# Reading a nanobody interface through its mutations

The starting design is a 126-residue nanobody modelled against the strand-rich surface of an FxLYD domain-containing protein from Ralstonia pseudosolanacearum.

Target sequence: MRYQHAIVAIAAATSLCTAHAQVANLPVTDVTLVMTPAGLPAVQGTLHNNTGQKTRQIFITFALLDAAGAQLGITMASTTALEAGQSWRFEAMSPYRDVATAKLVEVKAY

Starting nanobody: QVQLQESGGGLVMTGGSLRLSCAVSGRLFPNAAIAWFRQAPGKEREFVSGMMVFYGYTYSADSVKDRFTISRDKTKNTVYLQMNSLKPEDTAVYYCAALRLRSFRDLLNPKSYDYWGQGTQVTVSS

Structure prediction before any mutation:
């Protein structure tokens, strides 16, 4: 009885976070990989603060892959504050030129 | 072959200020994080403040974010921790650490960091 309830609770909690590494109520939408005028790729998108509270610092992390699917590294974007209900249009500049895709890895609020 | 050397620790009164330095020798990776950690007696090493070198983004623990500021001087290859409004609970050995950002890592976890200095003691007295 108690063992089954603990397993169900753990499974429910882990299913909320495992697929996309997104924090609940901080959704990231409209993710696009673009080429900047400086000749470096950038990941653009929108983060929405649906937490109901002012956030502190947020980091968004993307894995950057080449055309063969090999990981080149990561890129990040950060903001220092986001009011409740506010959206942030971010740009995360790549330190690599040969980026073909970007995958959202984590949204972390501090 | 990155080496880190902390300096600037010492004894200071409550409410005082201190600036720690982390001198970086060797070539720092283009996509790196440098962070300060601290360890008080009988406690685990804890994250204080860090910087994403390529981007210039900084991040700090909640307990210090209004009082401590991390910065970098590229010409001296040195990272600084400015500590203001010091409290006795800030007493610890402060370590500088570096991480090469090749994949996702927990930036607050000391086990994520590959390179460490030897530490500098900060003591805040009443």
């Amino acid at each position: 009885m108690r063992y089954q309830h603990a397993i169900v609770a753990i499974a429910a909690a882990t299913s909320l976070c495992t697929a996309h590494a997104q924090v609940a109520n901080l959704p990231v939408t409209d993710v696009t990989l673009v080429m900047t005028p400086a000749g470096l790729p950038a990941v653009q998108g929108t983060l929405h603060n649906n937490t109901g509270q002012k956030t502190r610092q947020i980091f968004i992390t993307f894995a950057l892959l080449d055309a063969a699917g090999a990981q080149l590294g990561i890129t990040m974007a950060s903001t220092t504050a986001l009011e409740a209900g506010q959206s942030w249009r971010f740009e995360a500049m790549s330190p690599y030129r040969d980026v073909a895709t970007a995958k959202l890895v984590e949204v972390k609020a501090y | 072959q990155v080496q880190l050397q902390e300096s600037g620790g010492g004894l200071v009164m409550t409410g005082g200020s201190l600036r720690l330095s982390c001198a970086v020798s060797g070539r720092l990776f283009p996509n790196a994080a440098i962070a300060w950690f601290r360890q008080a007696p009988g406690k685990e090493r804890e994250f204080v403040s860090g910087m994403m070198v390529f981007y210039g983004y900084t991040y700090s623990a909640d307990s210090v974010k209004d009082r401590f500021t991390i910065s970098r001087d590229k010409t001296k290859n040195t990272v600084y921790l400015q500590m203001n409004s010091l409290k006795p609970e800030d007493t610890a050995v402060y370590y500088c650490a570096a991480l090469r950002l090749r994949s996702f890592r927990d930036l607050l976890n000391p086990k994520s960091y590959d390179y460490w200095g030897q530490g500098t003691q900060v003591t805040v007295s009443s």

Numbering is sequential along each chain, with no antibody scheme. In CDR1, Asn31 hydrogen-bonds to the backbone of target Ile74. CDR2 lies across target Phe59, Thr75 to Ser78 and Pro95, while CDR3 reaches target Ile74, Val105, Glu106 and Tyr110. All structures and outcomes here are computed, and none has been confirmed by experiment.

Each variant is built on, and compared with, the running best. Residues belong to the binder unless marked as the target's.

## p.Phe29His and p.Tyr57Ile

Do these mutations affect how the nanobody binds?

Prediction: They seem to; binding improves greatly. In CDR2, Ile57 keeps the tyrosine's contacts with target Ala77 and Ser78 and adds target Phe59 and Met76, suggesting that a compact hydrophobe suits this patch. In CDR1, His29 only grazes target Tyr96. The pose also shifts, bringing Pro30 against target Pro95 and Tyr96 and costing some CDR3 contacts, so neither mutation can take sole credit. Both carry forward.

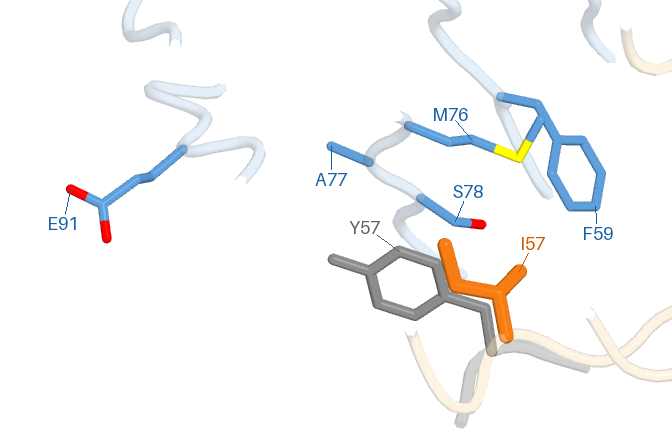
The p.Tyr57Ile site beside target Phe59, Met76, Ala77 and Ser78, with the old side chain gray, the new one orange and target residues blue. Here and below, any dashes link polar atoms that lie close in one sampled model; the text goes by what most predictions agree on, which may be fewer bonds.

## p.Asn31Ser

Is this variant worth synthesizing for tighter binding?

Prediction: No, it probably binds far worse. Asn31 nestles against target Ile74 and Tyr96, hydrogen-bonding to the former's backbone and to the latter. Serine keeps only the bond to target Tyr96, probably because it is too short to bridge both. Asn31 stays.

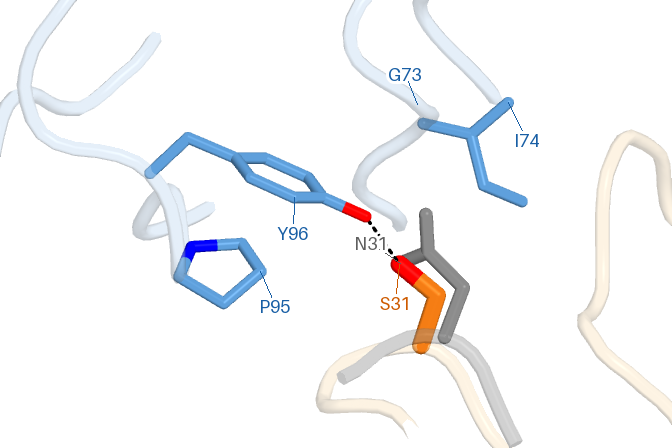
The p.Asn31Ser site with target Ile74, Pro95 and Tyr96.

## p.Phe54Met, p.Arg100Tyr and p.Phe104Tyr

What do these mutations do to affinity?

Prediction: They lower it sharply, and the variant cannot be placed reliably. In the running best, Phe54 rests on target Ser94 and Pro95, Arg100 bonds to the backbone of target Leu72, and Phe104 lies against target Phe59, Lys108 and Tyr110. With three contact points altered together, the cause is unresolved. None is kept.

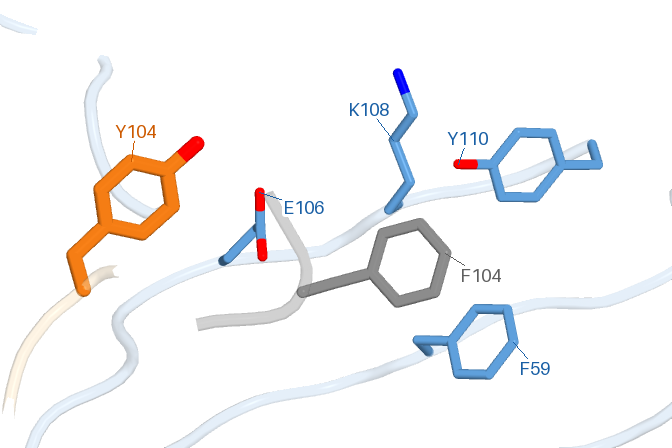
The p.Phe104Tyr site, with the variant laid onto the earlier design's pose, near target Phe59, Glu106, Lys108 and Tyr110.

## p.Ile57Asn and p.Arg102Tyr

Does this pair change binding?

Prediction: It seems to; binding weakens greatly, with no dependable pose. Arg102 in CDR3 only skims target Thr61 and Ile74, whereas Ile57 fills a largely nonpolar patch. A polar amide there is a plausible culprit, though untested alone. The pair is dropped.

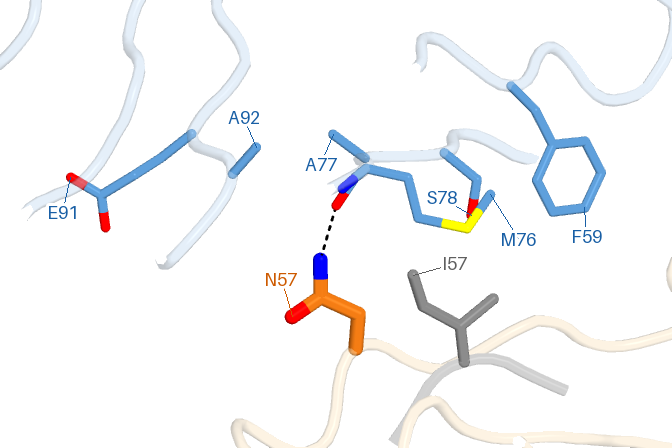
The p.Ile57Asn site with target Phe59, Met76, Ala77 and Ser78.

## p.Phe54Tyr and p.Tyr59Trp

Would this variant be worth making for a tighter hold?

Prediction: No, it probably binds much worse, and its placement is uncertain. Both CDR2 residues stay aromatic, but one adds a hydroxyl near target Pro95, and the other enlarges a ring that sits against target Phe59 and Tyr110. Aromatic character alone seems insufficient. The running best stands.

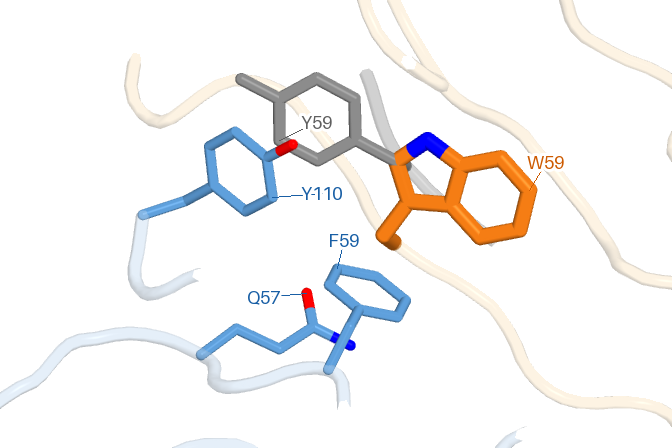
The p.Tyr59Trp site with target Gln57, Phe59 and Tyr110.

## p.Tyr55Phe

How does affinity respond to this mutation?

Prediction: It rises. Tyr55 in CDR2 touches target Thr75 and hydrogen-bonds to the backbone of target Ile74. Phenylalanine gives up that bond but adds target Met76 and Pro95, while Met52 loses touch with target Phe59. The wider nonpolar contact apparently outweighs a hydrogen bond whose partners must first shed water. Phe55 joins the running best.

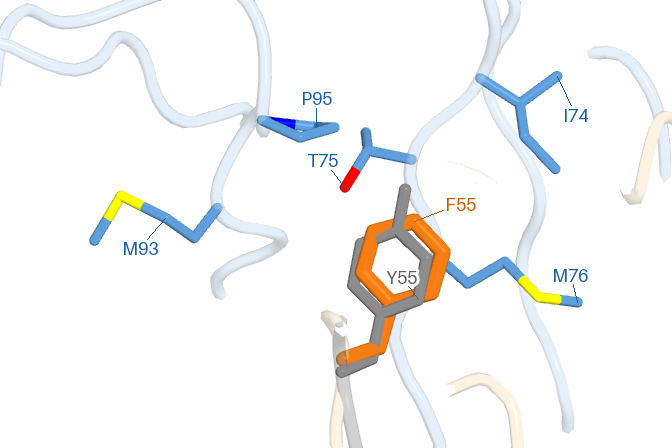
The p.Tyr55Phe site with target Ile74, Thr75, Met76 and Pro95.

## p.Thr58Gln and p.Tyr59Trp

Do these neighboring mutations affect binding?

Prediction: They seem to; binding weakens. Trp59 keeps the tyrosine's partners and adds target Gln57, but Gln58 loses the backbone hydrogen bond that Thr58 makes with that residue. The salt bridge from Arg105 to target Glu106 also disappears. The extra ring surface may not repay these losses, and neither mutation is kept.

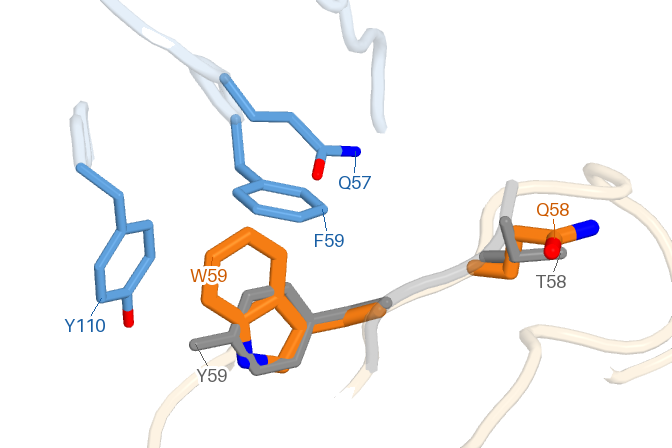
The p.Thr58Gln and p.Tyr59Trp sites with target Gln57, Phe59 and Tyr110.

## p.Ile57Tyr and p.Ser103Leu

Is this pair worth synthesizing to strengthen binding?

Prediction: No, it probably binds far worse, and no convincing pose emerges. Restoring Tyr57 removes the isoleucine that reaches target Phe59 and Met76, while leucine adds bulk where Ser103 brushes target Ile74 and Glu106. The starting design accommodates Tyr57, so tyrosine alone may not explain the result. Both are discarded.

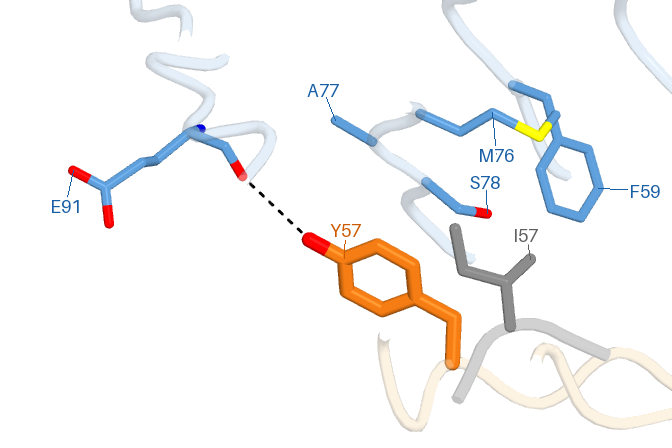
The p.Ile57Tyr site with target Phe59, Met76, Ala77 and Ser78.

## p.Tyr59Leu, p.Arg102His and p.Leu108Asp

What happens to affinity with these three?

Prediction: It falls steeply. Leu59 still meets target Phe59 and Tyr110, His102 loses the arginine's faint contacts, and Asp108 skirts target Tyr110 as leucine does. Phe104 loses target Lys108. These modest changes do not explain so large a drop, though losing a ring beside two target aromatics may contribute. None carries forward.

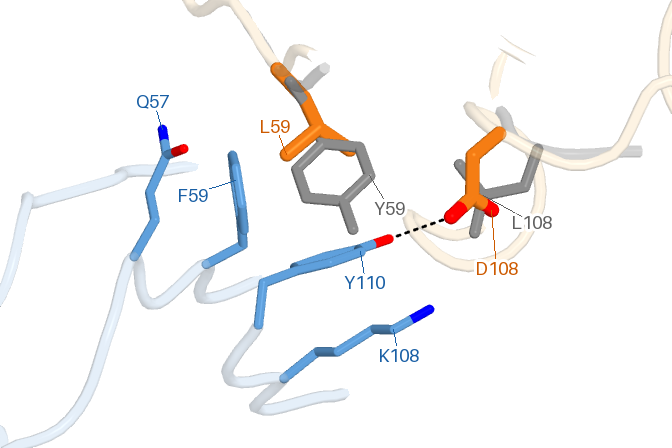
The p.Tyr59Leu and p.Leu108Asp sites with target Phe59, Lys108 and Tyr110.

## p.Phe55Tyr and p.Phe104Trp

Do these aromatic swaps alter binding?

Prediction: They seem to; binding weakens. Trp104 retains the phenylalanine's contacts and adds a hydrogen bond to target Tyr110, although the Arg105 salt bridge goes. Tyr55 regains its backbone bond but surrenders target Met76 and Pro95. That reverses an earlier gain and could explain the decline, leaving tryptophan's own effect unknown. Both phenylalanines stay.

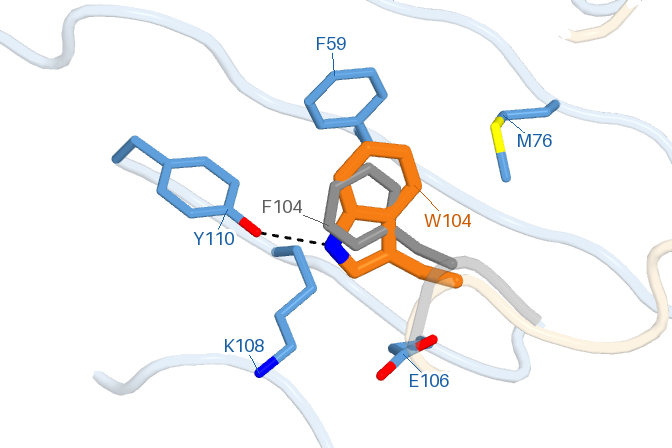
The p.Phe104Trp site with target Phe59, Met76, Glu106, Lys108 and Tyr110.

## p.Pro30Val

If tighter binding is the goal, is this variant worth making?

Prediction: No, it probably binds worse. Valine touches target Pro95 and Tyr96 just as proline does. Elsewhere, Phe54 loses target Ser94 and Arg105 gains a backbone bond to target Glu106. The contacts give no clear explanation, but proline's rigidity may help hold CDR1 in shape. Pro30 stays.

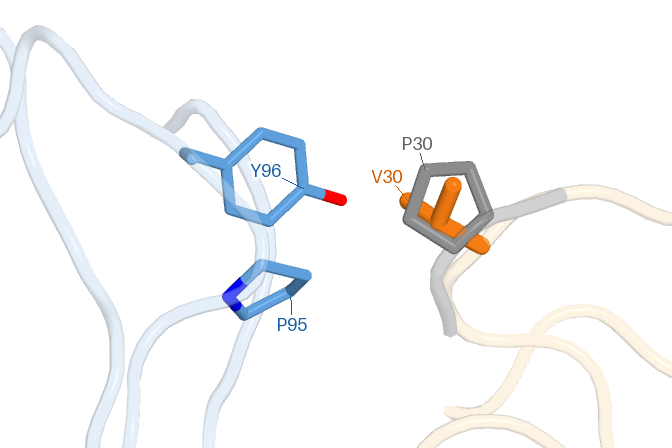
The p.Pro30Val site with target Pro95 and Tyr96.

## p.Phe54Gly and p.Leu101Val

What does this pair do to affinity?

Prediction: It lowers it greatly. Val101 in CDR3 preserves the contact with target Ile74, but Gly54 has no side chain to cover target Ser94 and Pro95. Asn31 also loses its packing against target Tyr96, and Arg100 its bond to target Leu72. The missing ring is the likelier cause, though not isolated. The running best holds.

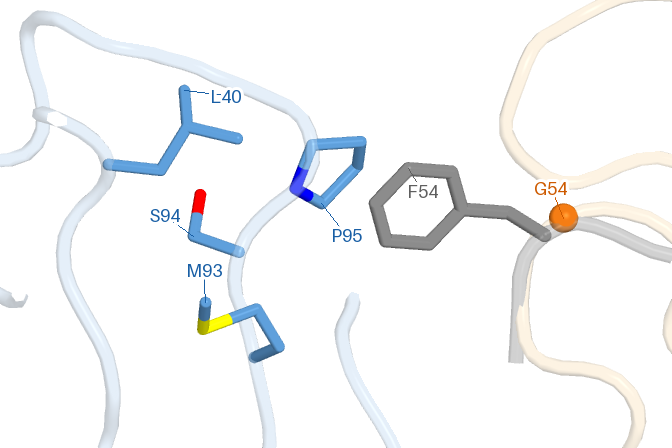
The p.Phe54Gly site with target Leu40, Met93, Ser94 and Pro95.

## p.Phe54Ser and p.Phe55Leu

Is binding sensitive to these mutations?

Prediction: It seems so; binding weakens. Ser54 loses target Ser94 and hardly reaches target Pro95, while Leu55 keeps only target Thr75. Smaller side chains apparently leave too much of this nonpolar surface uncovered. Neither is retained.

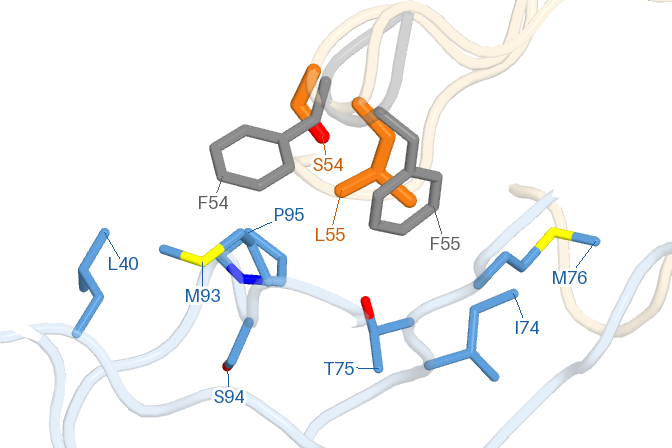
The p.Phe54Ser and p.Phe55Leu sites with target Thr75, Met76, Ser94 and Pro95.

## p.Leu99Gly and p.Arg105Ser

Does this CDR3 variant merit synthesis for tighter binding?

Prediction: Yes, it likely binds better. Ser105 replaces the salt bridge to target Glu106 with hydrogen bonds, one involving backbone. Phe104 gains a backbone bond to target Thr61, while Arg100 and Leu101 let go of target Leu72 and Ile74. Position 99 has no lasting target contact before or after, but glycine may let the loop resettle, so the credit cannot be divided. Both carry forward.

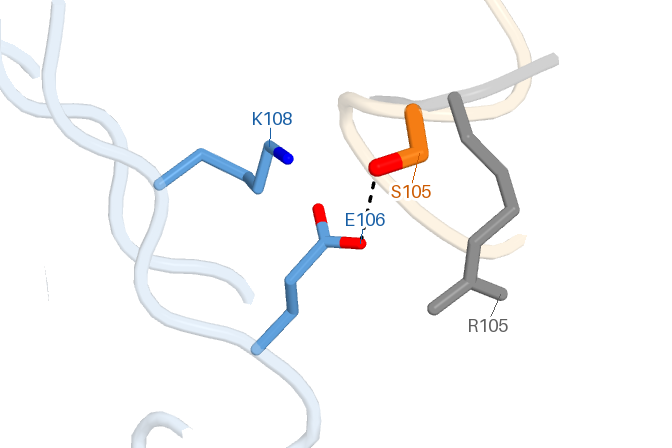
The p.Arg105Ser site with target Glu106 and Lys108.

## p.Ser103Gly

Where does this mutation take affinity?

Prediction: It lowers it. Ser103 now rests against target Glu106, whereas glycine makes only glancing contacts. Neighboring Phe104 loses its bond to target Thr61 and its contact with target Met76. A side chain here probably helps steady the loop, and Ser103 is kept.

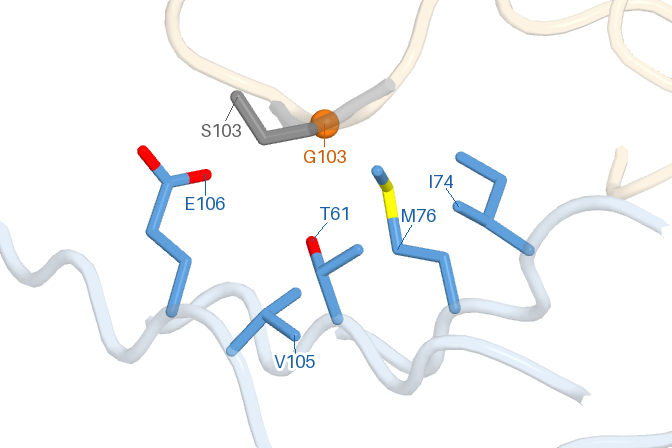
The p.Ser103Gly site with target Thr61, Ile74, Met76 and Glu106.

## p.Phe54Trp, p.Ser103Lys and p.Asn109Asp

Do these mutations affect binding?

Prediction: They seem to; binding improves. Trp54 keeps target Ser94 and Pro95 and extends to target Leu40 and Met93. Lys103 lies along target Thr61, Val105 and Glu106, with no salt bridge seen. Position 109 remains without steady target contact. Leu108 settles against target Tyr110, while Phe104 loses target Lys108. Broader packing plausibly explains the gain, though no mutation is isolated. All three are kept.

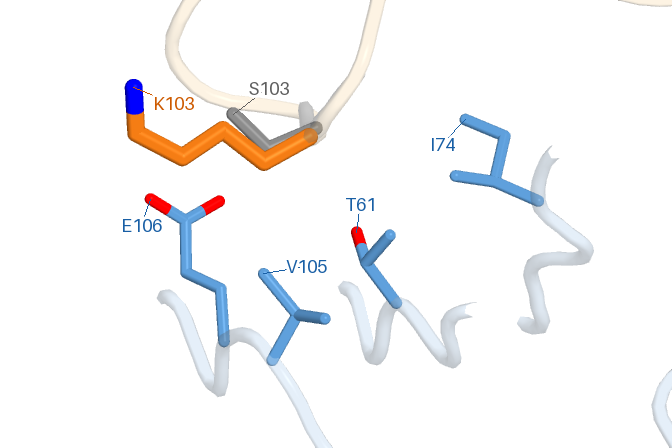
The p.Ser103Lys site with target Thr61, Ile74, Val105 and Glu106.

## The resulting design

This last variant is the overall best, with a confidently modelled interface and far better predicted binding than the start. It carries His29, Trp54, Phe55, Ile57, Gly99, Lys103, Ser105 and Asp109.

Final sequence: QVQLQESGGGLVMTGGSLRLSCAVSGRLHPNAAIAWFRQAPGKEREFVSGMMVWFGITYSADSVKDRFTISRDKTKNTVYLQMNSLKPEDTAVYYCAAGRLRKFSDLLDPKSYDYWGQGTQVTVSS

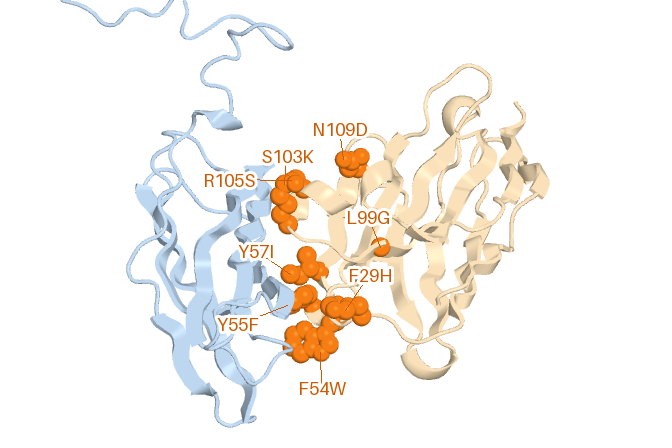
The whole final complex, with the target pale blue, the binder pale orange and side chains that differ from the start as orange spheres.

## What this target wants

The predictions favor broad nonpolar coverage by CDR2: tryptophan at 54 over target Leu40, Met93 and Pro95, phenylalanine at 55 against target Thr75 and Pro95, and isoleucine at 57 beside target Phe59 and Met76. Tyr59 and Phe104 supply rings against target Phe59 and Tyr110.

They also favor well-placed hydrogen bonds, from Asn31 to target Ile74 and Tyr96, from the Phe104 backbone to target Thr61 and Glu106, and from Ser105 to target Glu106. Position 30 prefers proline to valine, and position 103 benefits from a side chain, with lysine in the best design.

Single mutations argue against valine at 30, serine at 31, tyrosine at 55 and glycine at 103. Small residues at 54, asparagine at 57 and replacements for Tyr59 also look best avoided, though that advice rests on variants with several mutations at once.